Q: The target is a class I cytochrome c from Saprospiraceae, possibly one domain of it. Its sequence is: MRPIFLLSFLLLGLFACEQPNAYGDGAMLYEKHCANCHGDQGEGLEELIPPLAQADALMQAGTAAACWVRYGLHGPILVNGQEFDNEMPENKALSAVEITNVLNYVRNSWGNKGEFLQLDQVQEQLLNCQK

The starting binder is an antibody Fv: VH: QVQLVQSGAEVKKPGSSVKVSCKASGYTFTSYLIHWVRQAPGQGLEWIGYIYLFLDKIEYNQKFKDKATITADESTNTAYMELSSLRSEDTAVYYCARRDDDKAYWGQGTLVTVSS VL: DIQMTQSPSTLSASVGDRVTITCSASSSVSSLHWYQQKPGKAPKLLIYTISSLASGVPARFSGSGSGTEFTLTISSLQPDDFATYYCHQPVYNPHTFGQGTKVEVK

Computed backbone of the complex, before any changes:
């Protein structure tokens, strides 16, 4: 492959070096749909909105957190020993793919270290949410 | 930097009303709660309520539900608290406040004096 | 309403003293803040969420407790620490403050 192939490899090399990580779309979705309430660093808001950063409830929930995103969260929840008894509004605008991406972003941001949720698992969870 | 600047002191007669302003700057106004707190002379602190514009949420201490009306104007980044049917026991310094996790931001306070 | 009762109401102390202020809630709260206030000034946040030190607050301040019993400690009182201290429960409506503890020169 002649100079065009070498140029193509250079462009592919640049593309590969700048390849978006698995969380790229999740970060944009978080900023657009979640950050106004949960904060840019997942810090939450006073005693009204729980943190997502290093949040035991988020990390223990696994795919069940998808139900909170789609259908909201009502009634009390304990997050890092603090009780939060406020409503999280539903967000039916996000698709299962988008919910998977944003959950994998928050579960691996701000000190969180969570296993990657699979789309099939999230889709199955969303069919079985207890509203 | 985050600032809350309140309107000046007021002297009012019993039965009248007053509207205290709290102009916010240095942050996205709708994204945080603005609390109102009062302190009568020589006394402790008393929570009145808050407004949270992002969710259109206003909460009141039941004690103040018929006394105080909390509003805000997004176009001027200003929160307001109106006190009605003023009595001498409403004489206090009134504060607006916003909190982050590790910081709190308070207005300078507005003295409302109710005397005949 | 959750009543917050501070003890003592007034405390006379000298520079260098260890100062302890307690706050008792009439029912359990999962979060509590401590504020400092000097005459003519707005309150200043010292401790948030029971035990976390607020930004810019000296390490001689600490908070502890759970349930209904909470403590603010100043390990070695400094001249700047003569003030009134309030505990505050921000969890249940109405949010309530303790009546205050005035720390004054002995």
């Amino acid at each position: 492959m002649r100079p065009i192939f070498l140029l193509s490899f250079l462009l592919l090399g640049l593309f590969a070096c700048e390849q978006p990580n698995a969380y790229g779309d999740g970060a944009m979705l978080y900023e657009k749909h979640c950050a106004n309430c949960h904060g840019d660093q997942g810090e939450g808001l006073e005693e009204l909105i729980p943190p997502l950063a290093q949040a035991d409830a988020l990390m223990q929930a696994g795919t069940a957190a998808a139900c909170w995103v789609r259908y909201g969260l009502h009634g009390p929840i304990l997050v890092n020993g603090q009780e939060f008894d406020n409503e999280m509004p539903e967000n039916k605008a996000l698709s299962a793919v988008e919910i998977t991406n944003v959950l994998n972003y928050v579960r691996n941001s701000w000190g969180n270290k969570g296993e990657f949720l699979q789309l099939d698992q999230v889709q199955e969870q969303l069919l079985n949410c207890q509203k | 930097q985050v600032q809350l600047v309140q309107s000046g002191a007021e002297v009012k007669k019993p039965g009248s009303s007053v509207k205290v302003s709290c102009k916010a700057s240095g942050y996205t106004f709708t994204s945080y709660l603005i609390h109102w707190v009062r302190q009568a002379p020589g006394q402790g602190l008393e929570w009145i309520g808050y407004i949270y514009l992002f969710l259109d949420k206003i909460e009141y201490n039941q004690k103040f539900k018929d006394k105080a009306t909390i509003t805000a104007d997004e176009s001027t980044n200003t929160a307001y608290m109106e006190l009605s049917s003023l009595r001498s026991e409403d004489t206090a310094v009134y504060y607006c406040a916003r909190r982050d996790d590790d910081k709190a931001y308070w207005g300078q306070g507005t003295l409302v004096t109710v005397s005949s | 309403d959750i009543q917050m009762t501070q003890s003592p109401s007034t405390l006379s102390a000298s520079v260098g003293d260890r100062v302890t202020i307690t706050c008792s809630a009439s029912s359990s709260v999962s979060s509590l803040h401590w504020y400092q206030q000097k005459p003519g000034k707005a309150p200043k946040l010292l401790i948030y969420t029971i035990s976390s030190l607020a930004s810019g607050v000296p390490a001689r301040f600490s908070g502890s407790g759970s349930g209904t019993e909470f403590t603010l400690t100043i390990s070695s009182l400094q001249p700047d620490d003569f003030a009134t201290y309030y505990c505050h429960q921000p969890v249940y409506n109405p949010h309530t403050f303790g009546q205050g503890t005035k720390v004054e020169v002995k």

Where is the site?

A: It centres on the target loop from Leu45 to Ile49, where hydrophobic residues flank Glu46 and Glu47. It also includes the target's helical Asn36 and Cys37 and strand residues Gln82 and Glu83. Numbering is sequential along each chain. Every structure and binding outcome here is computed rather than measured.

Q: Heavy Ser31 in CDR-H1 grazes target Asn36 and Leu45, and light Pro90 in CDR-L3 rests against target Glu47. Is heavy S31N with light P90A positive, negative or null for affinity?

A: Positive, by prediction, so this mutant becomes the incumbent, the design that further mutations build on. Heavy Asn31 hydrogen-bonds to target Asn36, while light Ala90 hardly reaches target Glu47. Heavy Lys57 also gains contact with target Leu48, and heavy Arg99 a salt bridge to target Glu46. These additions probably help, but neither mutation can be credited alone.

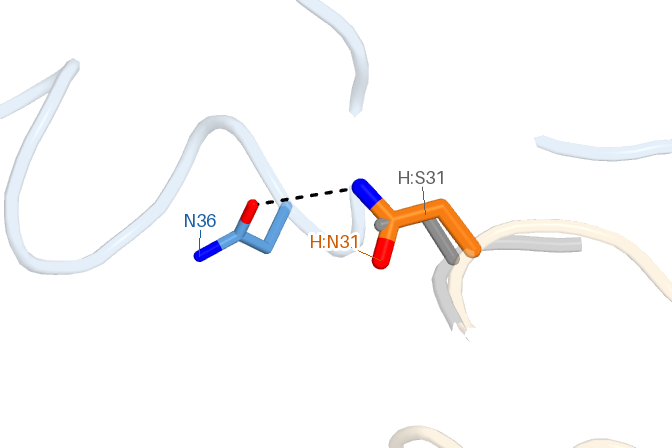
Heavy S31N beside target Asn36, with the old side chain gray, the new one orange and the target blue. Throughout, dashed lines are the polar contacts of just the one model drawn; some don't hold up in repeat predictions, and the text doesn't count them.

Q: Heavy Leu55 in CDR-H2 lies against target Cys37. Does L55T make a better, worse or equivalent binder?

A: A far worse one, the prediction says. No reliable bound arrangement emerges. Threonine may be too short and polar to cover the cysteine.

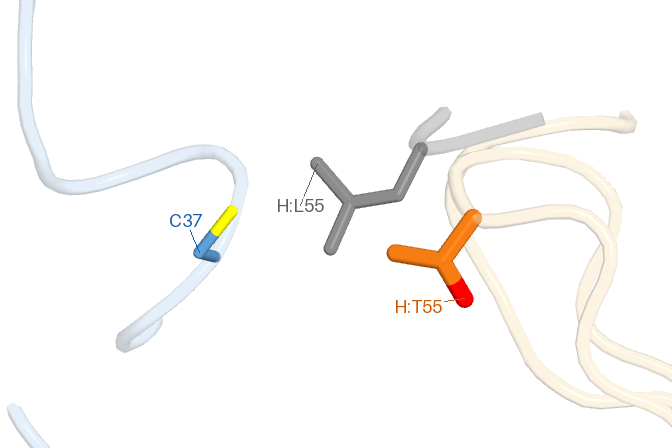
Heavy L55T beside target Cys37.

Q: Heavy Tyr52 covers target Leu45, Leu48 and Ile49, and light Ser31 hydrogen-bonds to target Glu47. Is binding preserved, improved or reduced by heavy Y52G with light S31V?

A: Predicted binding is greatly reduced, and the complex cannot be modelled with confidence. Glycine removes the aromatic cover and valine the hydroxyl, so either could be responsible.

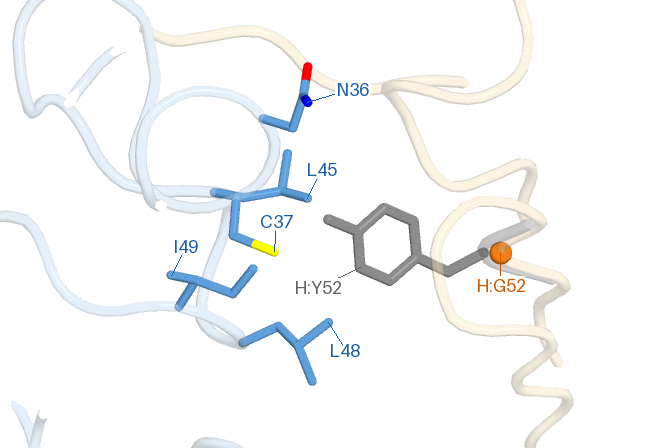
Heavy Y52G overlaid on the incumbent's pose, near target Leu45, Leu48 and Ile49.

Q: How does heavy L55S rate, replacing the leucine that meets target Cys37?

A: Strongly negative for predicted affinity, with no dependable pose. Serine, like threonine, is small and polar, suggesting that this spot needs hydrophobic bulk.

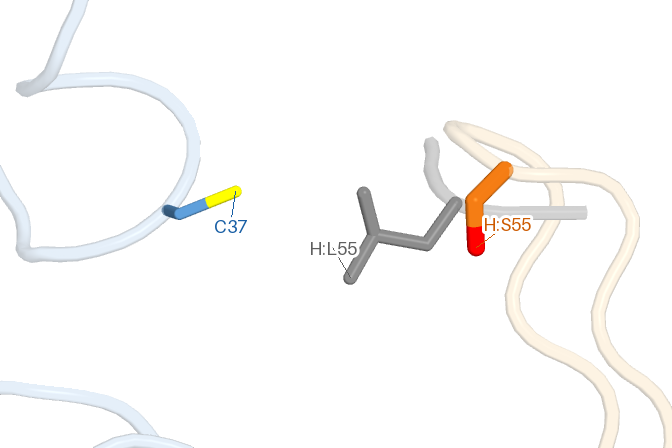
Heavy L55S beside target Cys37.

Q: Heavy Tyr32 leans on target Leu45, and heavy Phe54 on target Asn36 and Cys37. Is heavy Y32S with F54L better, worse or equivalent?

A: Far worse, as modelled. Heavy Leu54 keeps both contacts, but heavy Ser32 scarcely reaches target Leu45, and heavy Asn31 loses its hydrogen bond. Heavy Arg99 gains a backbone hydrogen bond to target Glu46. A loosened CDR-H1 may explain the drop, though the mutations come together.

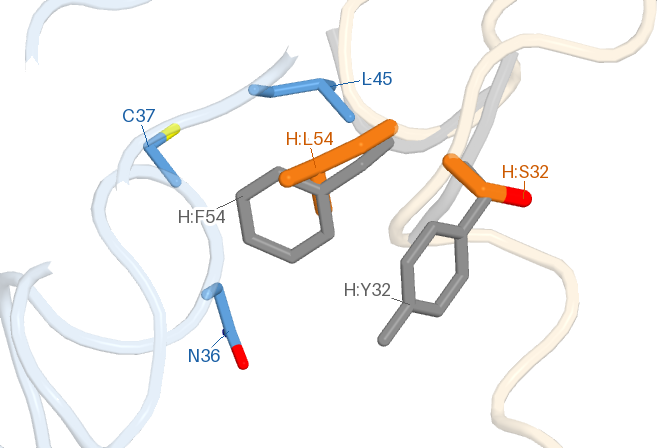
Heavy Y32S and F54L with target Asn36, Cys37 and Leu45.

Q: Heavy Asp101 in CDR-H3 just brushes target Glu43. What happens to binding with D101K?

A: It is predicted to improve, and the mutation joins the incumbent. The lysine makes no persistent target contact, so the likely reason is electrostatic: a positive charge replaces a negative one near an acidic surface.

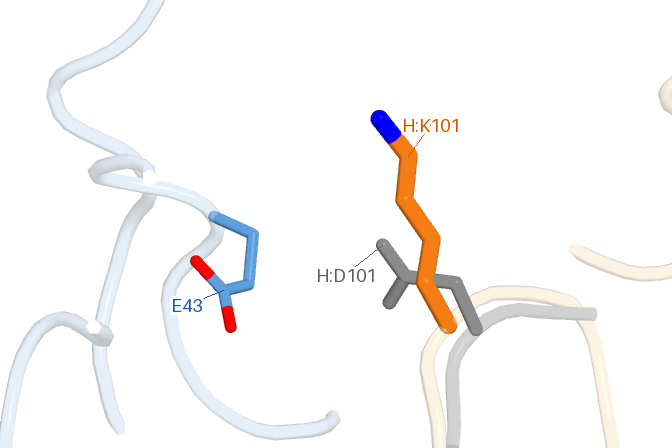
Heavy D101K near target Glu43.

Q: Heavy Leu33 touches target Leu45, Glu46 and Leu48, and heavy Phe54 touches target Asn36 and Cys37. Is heavy L33I with F54L positive, negative or null?

A: Null, most likely: predicted affinity hardly moves, and the incumbent stays. Both hydrophobic replacements keep their contacts. This tolerance points toward heavy Y32S as the cause of the earlier loss.

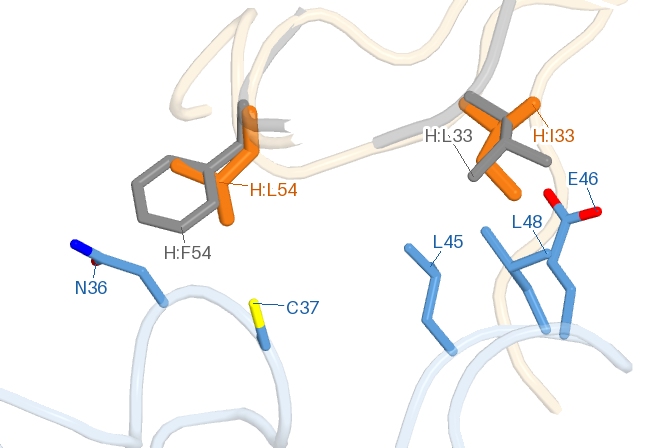
Heavy L33I and F54L with target Asn36, Cys37, Leu45, Glu46 and Leu48.

Q: Heavy Arg99 in CDR-H3 forms salt bridges with target Glu46 and Glu47, while light Thr49 in CDR-L2 skims target Gln82. How does heavy R99K with light T49H compare?

A: It is a worse binder in the prediction. Heavy Lys99 still touches target Glu46 but forms neither bridge, and heavy Lys57 leaves target Leu48. Light His49 remains marginal. Lysine probably cannot span two carboxylates as arginine's broad tip does, although its effect is not isolated.

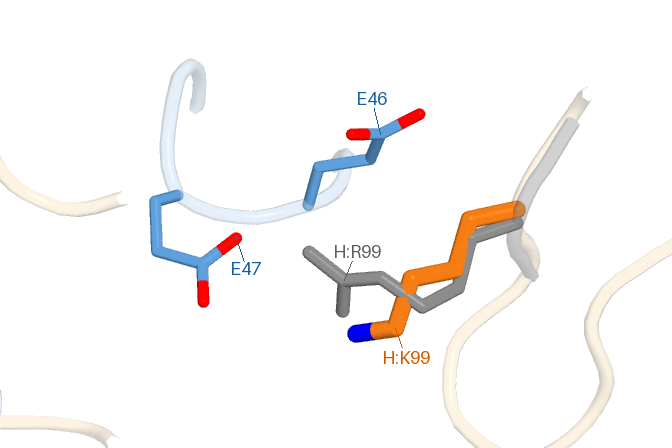
Heavy R99K with target Glu46 and Glu47.

Q: Heavy Tyr50 in CDR-H2 makes only glancing contact with target Leu48. Is binding preserved, improved or reduced by Y50W?

A: Preserved, as computed, so the incumbent keeps tyrosine. The larger ring settles against target Leu48 while heavy Lys57 loses that contact, perhaps an even trade.

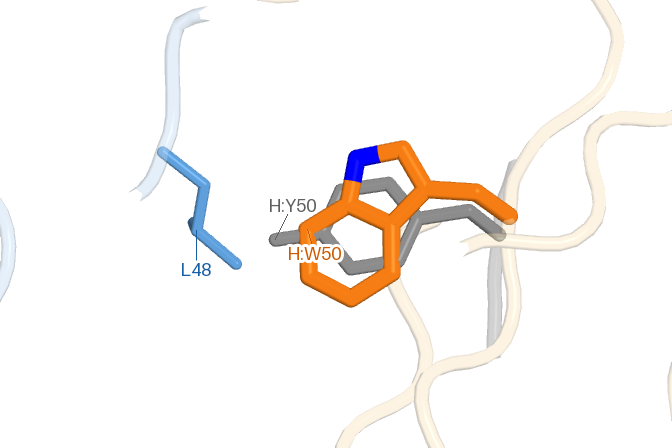
Heavy Y50W beside target Leu48.

Q: Light Ser30 in CDR-L1 touches target Gln82 and hydrogen-bonds to the backbone of target Glu83. How does light S30A rate alongside heavy R99K, which replaces the bridging arginine?

A: Negative for expected affinity. Both salt bridges and that hydrogen bond disappear. Light Ala30 stays against target Gln82, but light Ser31 loses its contact there. Either mutation could contribute.

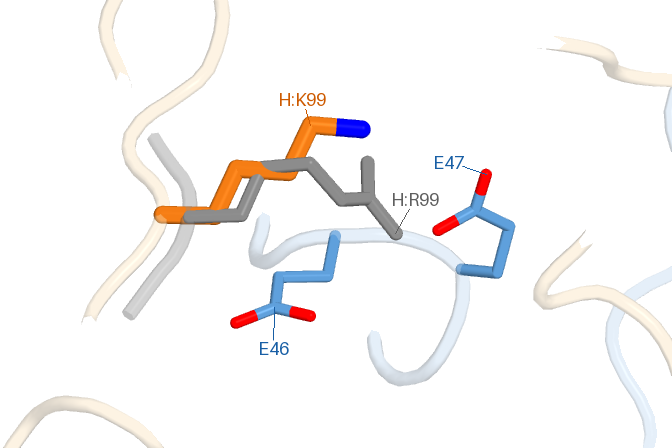
Heavy R99K beside target Glu46 and Glu47.

Q: Heavy Y52I replaces the ring over target Leu45, Leu48 and Ile49, and light S30Q the serine bonded to target Glu83. Is the pair better, worse or equivalent?

A: Worse, by prediction. Heavy Ile52 only grazes the two leucines, and heavy Leu55 leaves target Cys37. Light Gln30 meets target Gly81 and Gln82 without the backbone bond, and light Ser31 loses target Glu47 and Gln82. Both chains seem to loosen, so the cause is not separable.

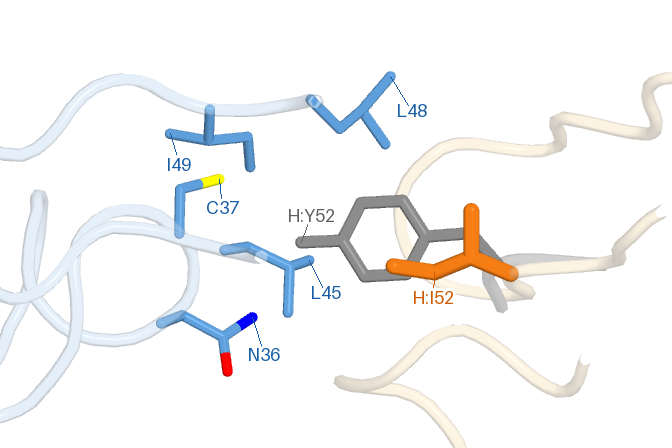
Heavy Y52I with target Cys37, Leu45, Leu48 and Ile49.

Q: Heavy Leu33 sits among target Leu45, Glu46 and Leu48. What does L33Y do to binding?

A: Predicted binding falls sharply, leaving no trustworthy pose. Since leucine and isoleucine both fit, tyrosine is probably too bulky here.

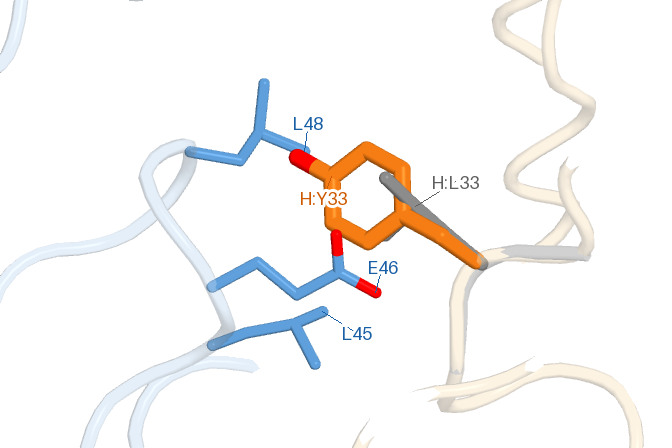
Heavy L33Y overlaid on the incumbent's pose, with target Leu45, Glu46 and Leu48.

Q: Is heavy Y50S, at the tyrosine that brushes target Leu48, positive, negative or null?

A: Strongly negative, as modelled. Serine has no stable target contact, but losing so faint a touch does not explain the drop. Because tryptophan is tolerated, a large ring may support the neighbouring binder residues.

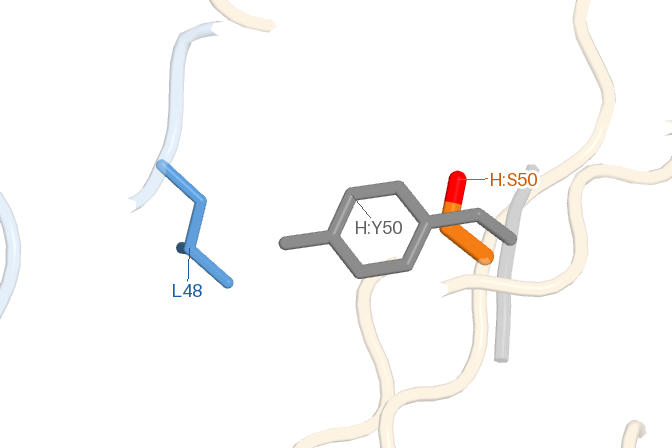
Heavy Y50S beside target Leu48.

Q: How does light S30A compare on its own, given the serine's contacts with target Gln82 and Glu83?

A: About equivalent in predicted binding, and it is not carried forward. Alanine keeps target Gln82 but loses the backbone bond. Light Ser31 loses target Gln82, light Tyr92 loses its bond to target Glu83, and heavy Asp100 comes near the like-charged target Glu43. This edge seems forgiving, which implicates heavy R99K in the mutant combining the two.

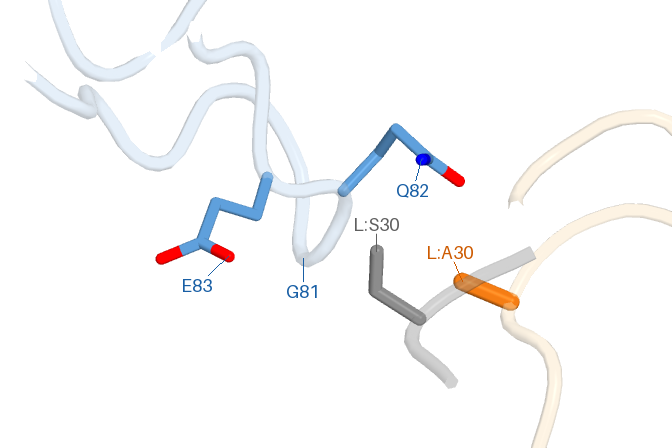
Light S30A with target Gly81, Gln82 and Glu83.

Q: Light Ser31 in CDR-L1 hydrogen-bonds to target Glu47 and touches target Gln82. Is binding preserved, improved or reduced by light S31N?

A: Improved, by prediction, and this becomes the incumbent. Asparagine keeps the same partners, so the contacts do not explain the gain. Its longer amide may reach the glutamate at a better angle.

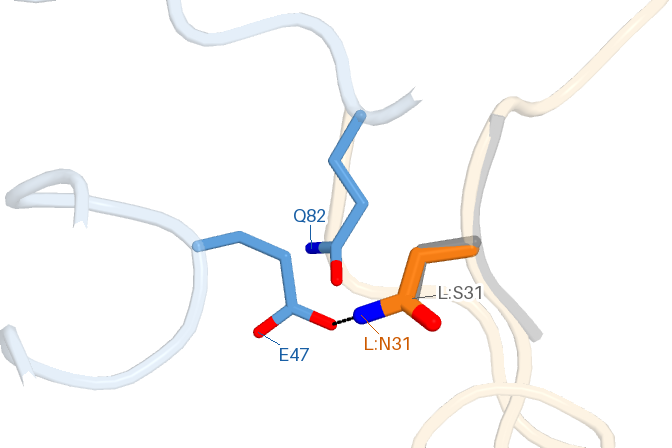
Light S31N with target Glu47 and Gln82.

Q: Heavy Tyr52 covers target Leu45, Leu48 and Ile49, and heavy Leu55 meets target Cys37. How does heavy Y52T with L55Y rate?

A: Strongly negative for predicted affinity, with no convincing pose. Threonine probably covers too little of the hydrophobic patch, and tyrosine may crowd the helix, but their shares are unknown.

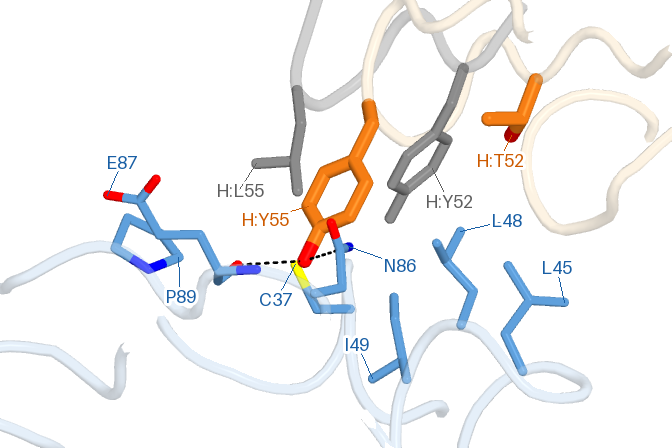
Heavy Y52T and L55Y with target Cys37, Leu45, Leu48 and Ile49.

Q: Which design is best overall?

A: The one carrying heavy S31N and D101K with light S31N and P90A. It is predicted to bind far better than the start, with a confidently modelled interface: VH: QVQLVQSGAEVKKPGSSVKVSCKASGYTFTNYLIHWVRQAPGQGLEWIGYIYLFLDKIEYNQKFKDKATITADESTNTAYMELSSLRSEDTAVYYCARRDKDKAYWGQGTLVTVSS VL: DIQMTQSPSTLSASVGDRVTITCSASSSVSNLHWYQQKPGKAPKLLIYTISSLASGVPARFSGSGSGTEFTLTISSLQPDDFATYYCHQAVYNPHTFGQGTKVEVK

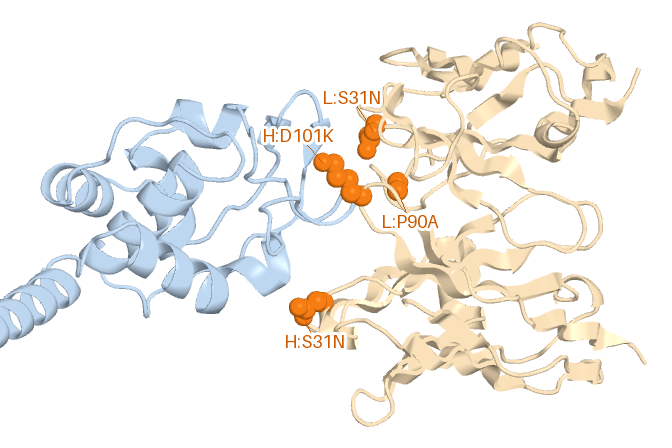
The whole final complex, with the target pale blue, the binder pale orange and side chains that differ from the start as orange spheres.

Q: What does this target want from a binder?

A: The predictions favor hydrophobic cover around a polar centre. Target Leu45, Leu48 and Ile49 suit aromatic rings at heavy 32 and 52 and an aliphatic residue at heavy 33, with tyrosine or tryptophan at heavy 50. The target helix suits asparagine at heavy 31, phenylalanine or leucine at heavy 54, and leucine at heavy 55.

For target Glu46 and Glu47, they favor heavy Arg99 supported by hydrogen bonds from heavy His35, light Asn31 and light His33, with lysine preferred to aspartate at heavy 101. Light 30 accepts serine or alanine.

They argue against small polar residues at heavy 50 or 55 and tyrosine at heavy 33. On the evidence of paired mutations, they also disfavor removing the rings at heavy 32 and 52, or treating lysine as a substitute for heavy Arg99.